Student: What is the target, and where does the binder sit on it?

Tutor: It is a DUF6922 domain-containing protein from the Parcubacteria group, possibly just one domain of it. The binder, a nanobody, sits on a mostly helical surface that mixes hydrophobic and polar side chains.

Student: The target sequence is: MKRKTMVSKKQLPEIFRPFLWWAKWGDLDVEVDKEDIIVSAVNEGSLSHWRWLIGMYGKDTIRKVLENRLASEFHPESRSLAKAIFSLSGFRHARESIH

The starting nanobody is: EVQLVESGGGLVQAGDSLRLSCTASGRISSDYLTAWFRQAPGKEREFVSVIIPLLGYTDYADSVRGRFSISADSAKNTVYLQMNSLKPEDTAVYYCAVSTRTALEGGLKPSAVDHWGQGTQVTVSS

Folding the sequences together gives this model.
Amino acid sequence: MKRKTMVSKKQLPEIFRPFLWWAKWGDLDVEVDKEDIIVSAVNEGSLSHWRWLIGMYGKDTIRKVLENRLASEFHPESRSLAKAIFSLSGFRHARESIH
Amino acid sequence: EVQLVESGGGLVQAGDSLRLSCTASGRISSDYLTAWFRQAPGKEREFVSVIIPLLGYTDYADSVRGRFSISADSAKNTVYLQMNSLKPEDTAVYYCAVSTRTALEGGLKPSAVDHWGQGTQVTVSS
Repeated sequence: MKRKTMVSKKQLPEIFRPFLWWAKWGDLDVEVDKEDIIVSAVNEGSLSHWRWLIGMYGKDTIRKVLENRLASEFHPESRSLAKAIFSLSGFRHARESIH
Repeated sequence: EVQLVESGGGLVQAGDSLRLSCTASGRISSDYLTAWFRQAPGKEREFVSVIIPLLGYTDYADSVRGRFSISADSAKNTVYLQMNSLKPEDTAVYYCAVSTRTALEGGLKPSAVDHWGQGTQVTVSS
């Protein structure tokens, strides 16, 4: 079967389901919901989830997503490990009050 | 419960090589990372190297980078530390360690280790 013009809809493995309770499982789309899936799995997932993310999106994509998220969105351990694995320069911090 | 057994230590001369092995007994989650630490007499345990086989990630302390190489054989539940160009300052008891969650800024801290092995002595004479 040729796949050149037909895109098979990729499905999240069922191991993701327990921590993606915020979404209707049948409506999740690996491309549309990419950022939410990455953030949830980095924060709540096992290393098997991290391996899947790397295979699906690539380290560079994951790095860019995480670098644009607030540090406070993540458990301290998840931040530390993500910085090592994805070579992050850092997470964002809440802006100092200018107003 | 996980038990870790190190082997491969011994007495060698400066410039020699040794390969240490760390074999885990019992059931190990694929979510463990494995690290080597060492402790010289009168000093604190210090980080040497870490591997997360599932992610293809390795790192080393600066003092051993380029001389030591960490690898894993997941089918045998074994992690290896290949130590080349050994120096007298590498003399220490070497400990295998596993952890499920870690801060990896500058290596793994001993306080983050879930399980320690018994240690194997490496002695490098000049």

How do they meet?

Tutor: All structures and outcomes here are model predictions, so experiments could show something different. Numbering runs sequentially along each chain, without an antibody scheme.

The binder's Asp31, in CDR1, lies against target Ser46 and Leu47. In CDR2, Leu54, Leu55 and Tyr57 cover target Leu47, Ser48, Trp50, Arg51, Ala84 and Ile85. In CDR3, Arg101 hydrogen-bonds to target Ser78, while Leu104 rests on target Leu81 and Ala84. Each trial is compared with the incumbent, the best design so far.

Student: Suppose I say R101K would impair recognition of the target. True?

Tutor: Not true; predicted recognition improves, making this the incumbent. Lys101 keeps arginine's hydrogen bond to target Ser78, adds bonds to the backbone of Val42, Asn43 and Gly45, and lies against Leu47, Trp50 and Leu81. Its compact ammonium tip plausibly fits among backbone carbonyls better than a broad guanidinium group.

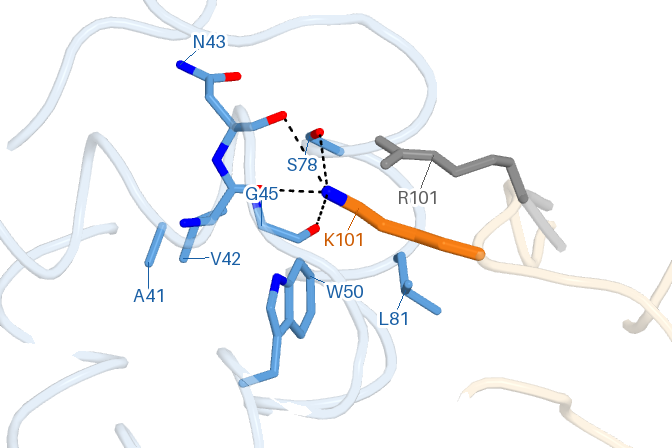
R101K, with the old side chain gray, the new one orange and target residues blue, including Val42, Asn43, Gly45 and Trp50. Each close-up shows one of several predicted models, with close polar atoms joined by dashes; the text counts only contacts that most of the models share.

Student: What happens to binding when the binder carries L55W?

Tutor: Predicted binding stays about level, so the incumbent stands. Tryptophan keeps leucine's contacts with target Trp50, Arg51 and Ile85 and adds Leu47 and Ile54. The pose shifts, and the binder's Asp31 trades hydrogen bonds to target Ser46 and Ser48 for a salt bridge with Arg51. Gains and losses may cancel.

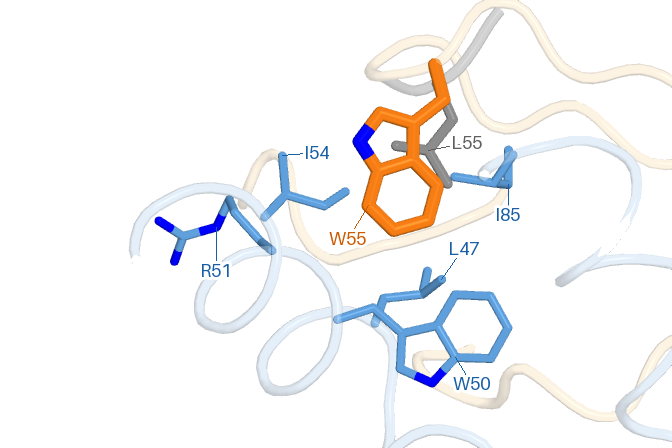
L55W near target Trp50, Arg51 and Ile54, with the old binder laid onto the new pose.

Student: Does binding survive E105Y intact?

Tutor: No, it is predicted to weaken sharply. Glu105, in CDR3, rests on target Ser80, whereas tyrosine lies against Pro76 and Glu77. The binder's Leu104 loses its backbone hydrogen bond to target Ser80, and Lys101 its bond to target Asn43, suggesting that the ring unsettles the loop.

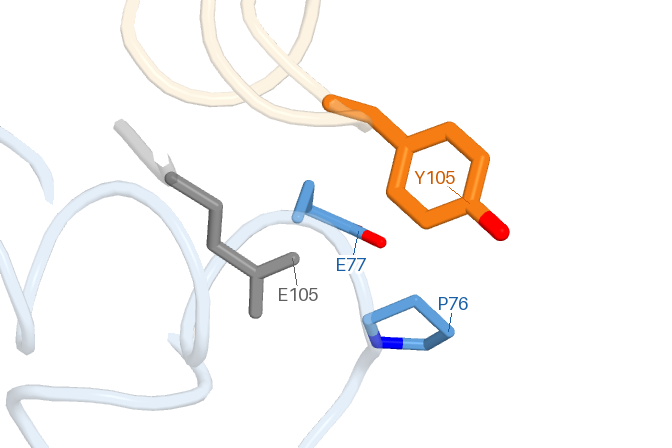
E105Y near target Pro76 and Glu77, with the old binder laid onto the new pose.

Student: Y32D+Y57G+T102I would impair recognition. True?

Tutor: True, the predicted loss is large, and no reliable pose emerges. In the incumbent, Tyr57 covers target Ala84 and Ile85, Tyr32 grazes target Leu47, and Thr102 grazes target Glu77 and Leu81. Removing the Tyr57 ring could be costly, but the three effects cannot be separated.

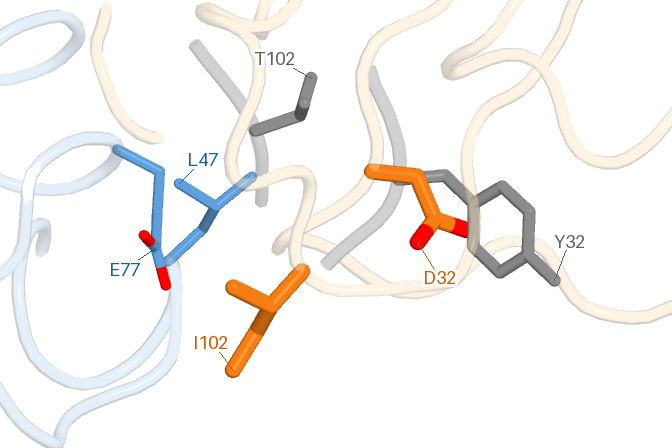
T102I and Y32D near target Leu47 and Glu77, with the variant laid onto the incumbent's pose.

Student: What happens to binding with K101A?

Tutor: Predicted binding deteriorates. Alanine makes no lasting contact, presumably because it can neither reach the target's backbone nor donate side-chain hydrogen bonds. The binder's Asp31 and Leu104 also lose bonds to target Ser46 and Ser80, respectively.

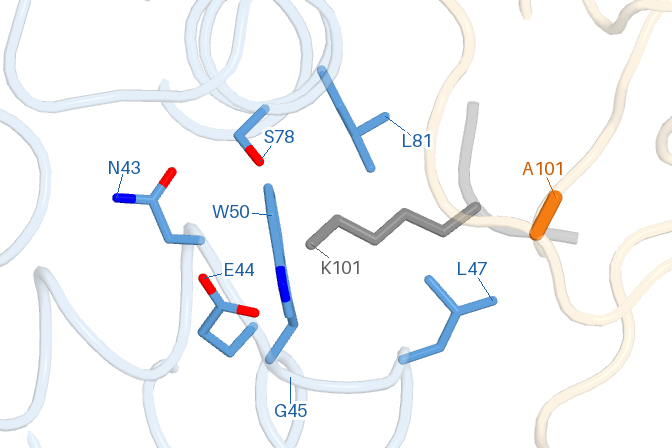
K101A near target Asn43, Gly45, Trp50 and Ser78.

Student: Does binding survive A103L intact?

Tutor: No, it weakens in the model. Ala103, in CDR3, sits against target Glu77, while the larger leucine only brushes Glu77, Ser80 and Leu81. The binder's Lys101 loses its hold on target Val42, Asn43 and Leu47, so extra bulk may keep the loop from seating.

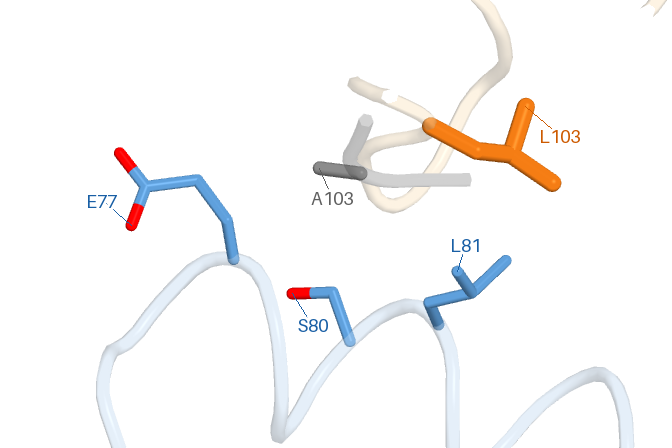
A103L near target Glu77, Ser80 and Leu81.

Student: Would K101A+A103T+L104I impair recognition?

Tutor: Yes, predicted recognition is severely impaired. Thr103 still meets target Glu77, but Ala101 loses lysine's network. Ile104 hardly reaches target Leu81 and lacks leucine's contacts with Ser80 and Ala84. The drop exceeds that of K101A alone, suggesting that one or both other edits add harm.

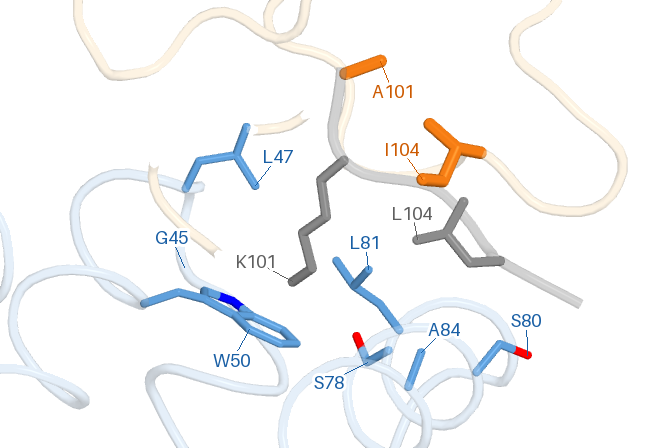
K101A and L104I near target Trp50, Ser80, Leu81 and Ala84.

Student: What happens with D31N+Y57L+K101M?

Tutor: Predicted binding deteriorates greatly, leaving no dependable pose. The edits remove the charge from Asp31, which bonds to target Ser46, Leu47 and Ser48, shrink the side chain over target Ala84 and Ile85, and take away lysine's hydrogen-bonding tip. Any of these could contribute.

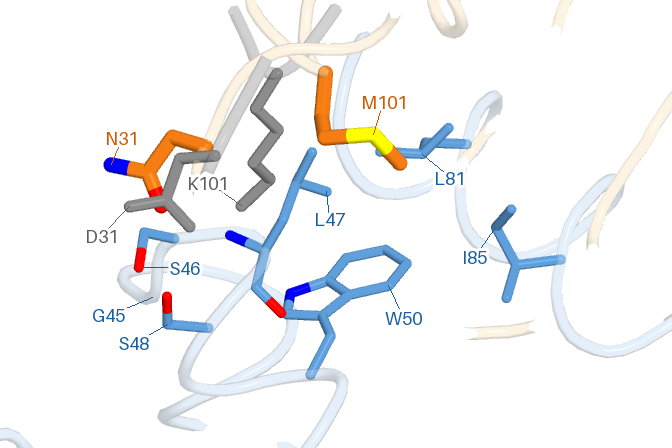
K101M and D31N near target Ser46, Leu47 and Trp50, with the variant laid onto the incumbent's pose.

Student: Does binding survive L104G intact?

Tutor: No, it is expected to weaken. Leucine covers target Leu81 and Ala84 and bonds through its backbone to Ser80, while glycine merely skims Ser80. Losing that hydrophobic cover, and perhaps loosening the loop, would explain the decline.

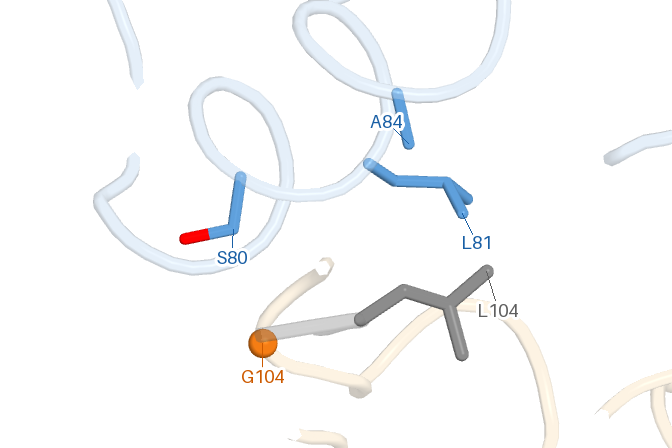
L104G near target Ser80, Leu81 and Ala84.

Student: L104Q would impair recognition. True?

Tutor: True, and the predicted damage is large. Glutamine keeps none of leucine's contacts, the pose shifts, and the binder's Lys101 loses its bonds to target Val42, Asn43 and Gly45. A polar amide seems to suit the patch at target Leu81 and Ala84 even less than having no side chain.

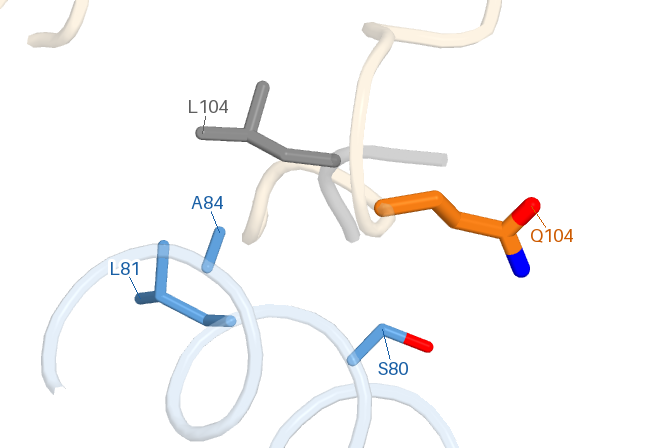
L104Q near target Ser80, Leu81 and Ala84.

Student: What happens to binding with T102L?

Tutor: Predicted binding deteriorates sharply. Threonine has only glancing contacts, whereas leucine settles against target Ser46, Leu47, Trp50 and Leu81. The pose shifts: the binder's Leu54 leaves target Leu47, Leu55 moves from target Trp50 to Leu47, and Asp31 swaps its bond to target Ser46 for an Arg51 salt bridge. These mixed changes do not clearly explain so large a drop.

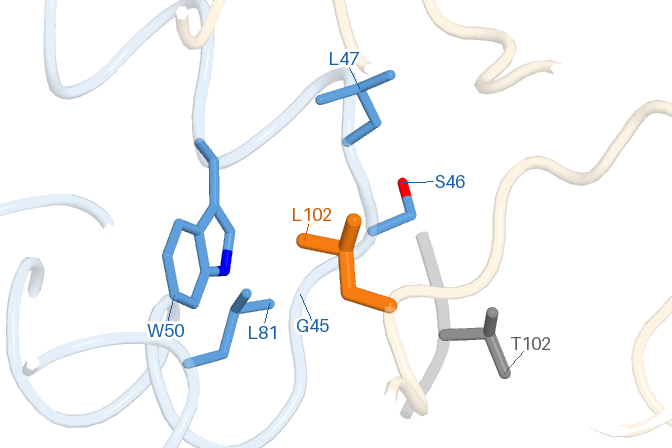
T102L near target Leu47, Trp50 and Leu81, with the old binder laid onto the new pose.

Student: Does binding survive I52R+K101Y+A103R intact?

Tutor: No, it weakens drastically in the prediction, and the pose becomes uncertain. Ile52, in CDR2, lightly touches target Leu47, Leu81 and Ile85, an unpromising setting for a charge. Tyrosine replaces lysine's ammonium with a ring, and Arg103 adds bulk by target Glu77. No single edit can be blamed.

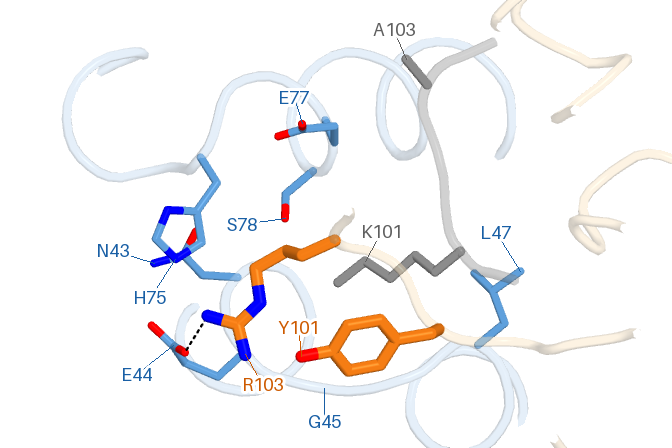
K101Y and A103R near target Asn43, Gly45 and Glu77.

Student: Would L55I impair recognition?

Tutor: Yes, predicted recognition is impaired. Isoleucine keeps leucine's contacts with target Trp50, Arg51 and Ile85 and adds Ile54, yet the binder's Lys101 loses bonds to target Val42, Asn43 and Ser78. Since the larger tryptophan is tolerated, branching close to the backbone may be the trouble.

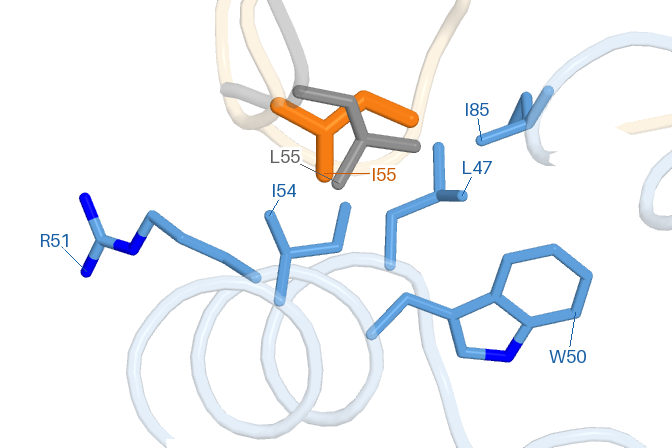
L55I near target Trp50, Arg51, Ile54 and Ile85.

Student: What happens with L54R?

Tutor: Binding is expected to deteriorate. The binder's Leu54 touches target Leu47, Ser48 and Arg51. Arginine keeps only Arg51, bringing two positive charges together, which probably costs. The pose shifts and the binder's Asp31 pairs with target Arg51, but loses bonds to Ser46 and Ser48.

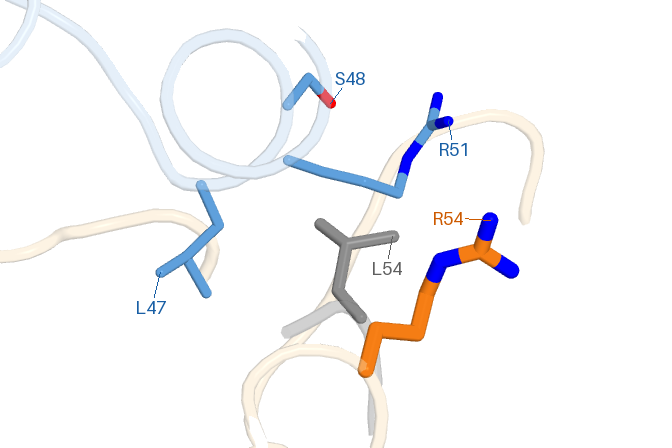
L54R near target Leu47, Ser48 and Arg51.

Student: Does binding survive D31N intact?

Tutor: No, the predicted weakening is large. Aspartate bonds to the target's Ser46 and Ser48 side chains and to the Leu47 and Ser48 backbone; asparagine keeps only the Leu47 bond. The binder's Lys101 also loses its bonds to the target's backbone. A carboxylate probably suits this cluster of donors better than a neutral amide. This edit alone could account for much of the loss with D31N+Y57L+K101M.

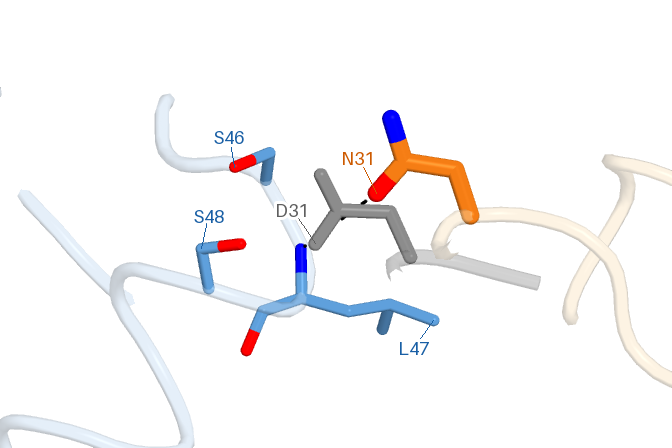
D31N near target Ser46, Leu47 and Ser48.

Student: L54F would impair recognition. True?

Tutor: Not true; predicted recognition improves, giving a new incumbent. Phenylalanine keeps target Leu47 and Arg51 while letting go of Ser48, and an uncharged ring plausibly lies well against arginine. The pose shifts, and the binder's Ser30 bonds to target Arg51 through both backbone and side chain. That apparently outweighs Asp31 losing bonds to target Ser46 and Ser48, and Leu55 leaving target Trp50.

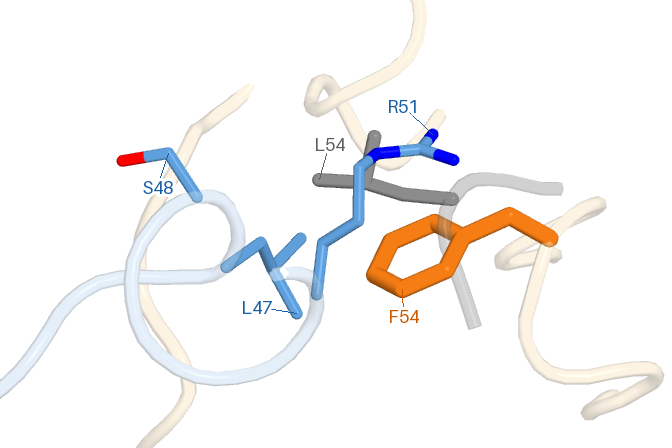
L54F near target Leu47, Ser48 and Arg51.

Student: What happens to binding with Y32I+E105D+A112Y?

Tutor: Predicted binding improves, and this becomes the incumbent. Ile32, like tyrosine, only grazes target Leu47. The shorter Asp105 stays on target Ser80 and adds a hydrogen bond to it. Tyr112, in CDR3, touches and hydrogen-bonds to target Glu77, where alanine has no stable contact. The binder's Lys109 also gains a salt bridge with that glutamate. These polar contacts may explain the gain, though no edit is isolated.

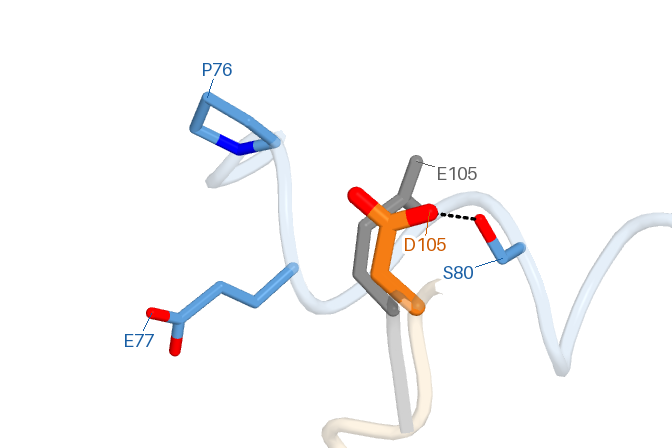
E105D near target Pro76, Glu77 and Ser80.

Student: Which design is best overall?

Tutor: The one carrying Y32I+L54F+R101K+E105D+A112Y, with a confidently modelled interface and far better predicted binding than the start.

Its sequence is: EVQLVESGGGLVQAGDSLRLSCTASGRISSDILTAWFRQAPGKEREFVSVIIPFLGYTDYADSVRGRFSISADSAKNTVYLQMNSLKPEDTAVYYCAVSTKTALDGGLKPSYVDHWGQGTQVTVSS

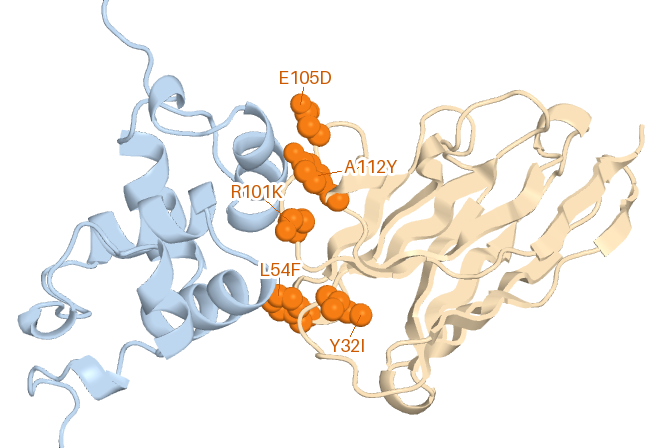
The whole final complex, with the target pale blue, the binder pale orange and side chains that differ from the start as orange spheres.

Student: So what does this target want from a binder?

Tutor: The predictions favor hydrophobic cover over the target's Leu47, Leu81, Ala84 and Ile85, supplied by the binder's Leu33, Ile52, Phe54, Leu55, Tyr57 and Leu104. Around that they favor matched polar partners. Target Arg51 takes the binder's Asp31 and Ser30, with the Phe54 ring alongside. Target Ser80 takes Asp105, and target Glu77 takes Lys109 and Tyr112, with a small Ala103 nearby.

Lysine is the favored residue tried at binder position 101, although it is not among the final interface contacts. There the binder's Thr102 lies against target Leu47, Trp50 and Leu81 and bonds to the Gly45 backbone, while Thr100 pairs backbone to backbone with target Leu47.

On the binder, the predictions argue against neutralizing Asp31, a positive charge at 54, isoleucine at 55, alanine at 101, leucine at 102 or 103, glycine or glutamine at 104, and tyrosine at 105. They favor added contacts mainly when the rest of the interface stays well seated.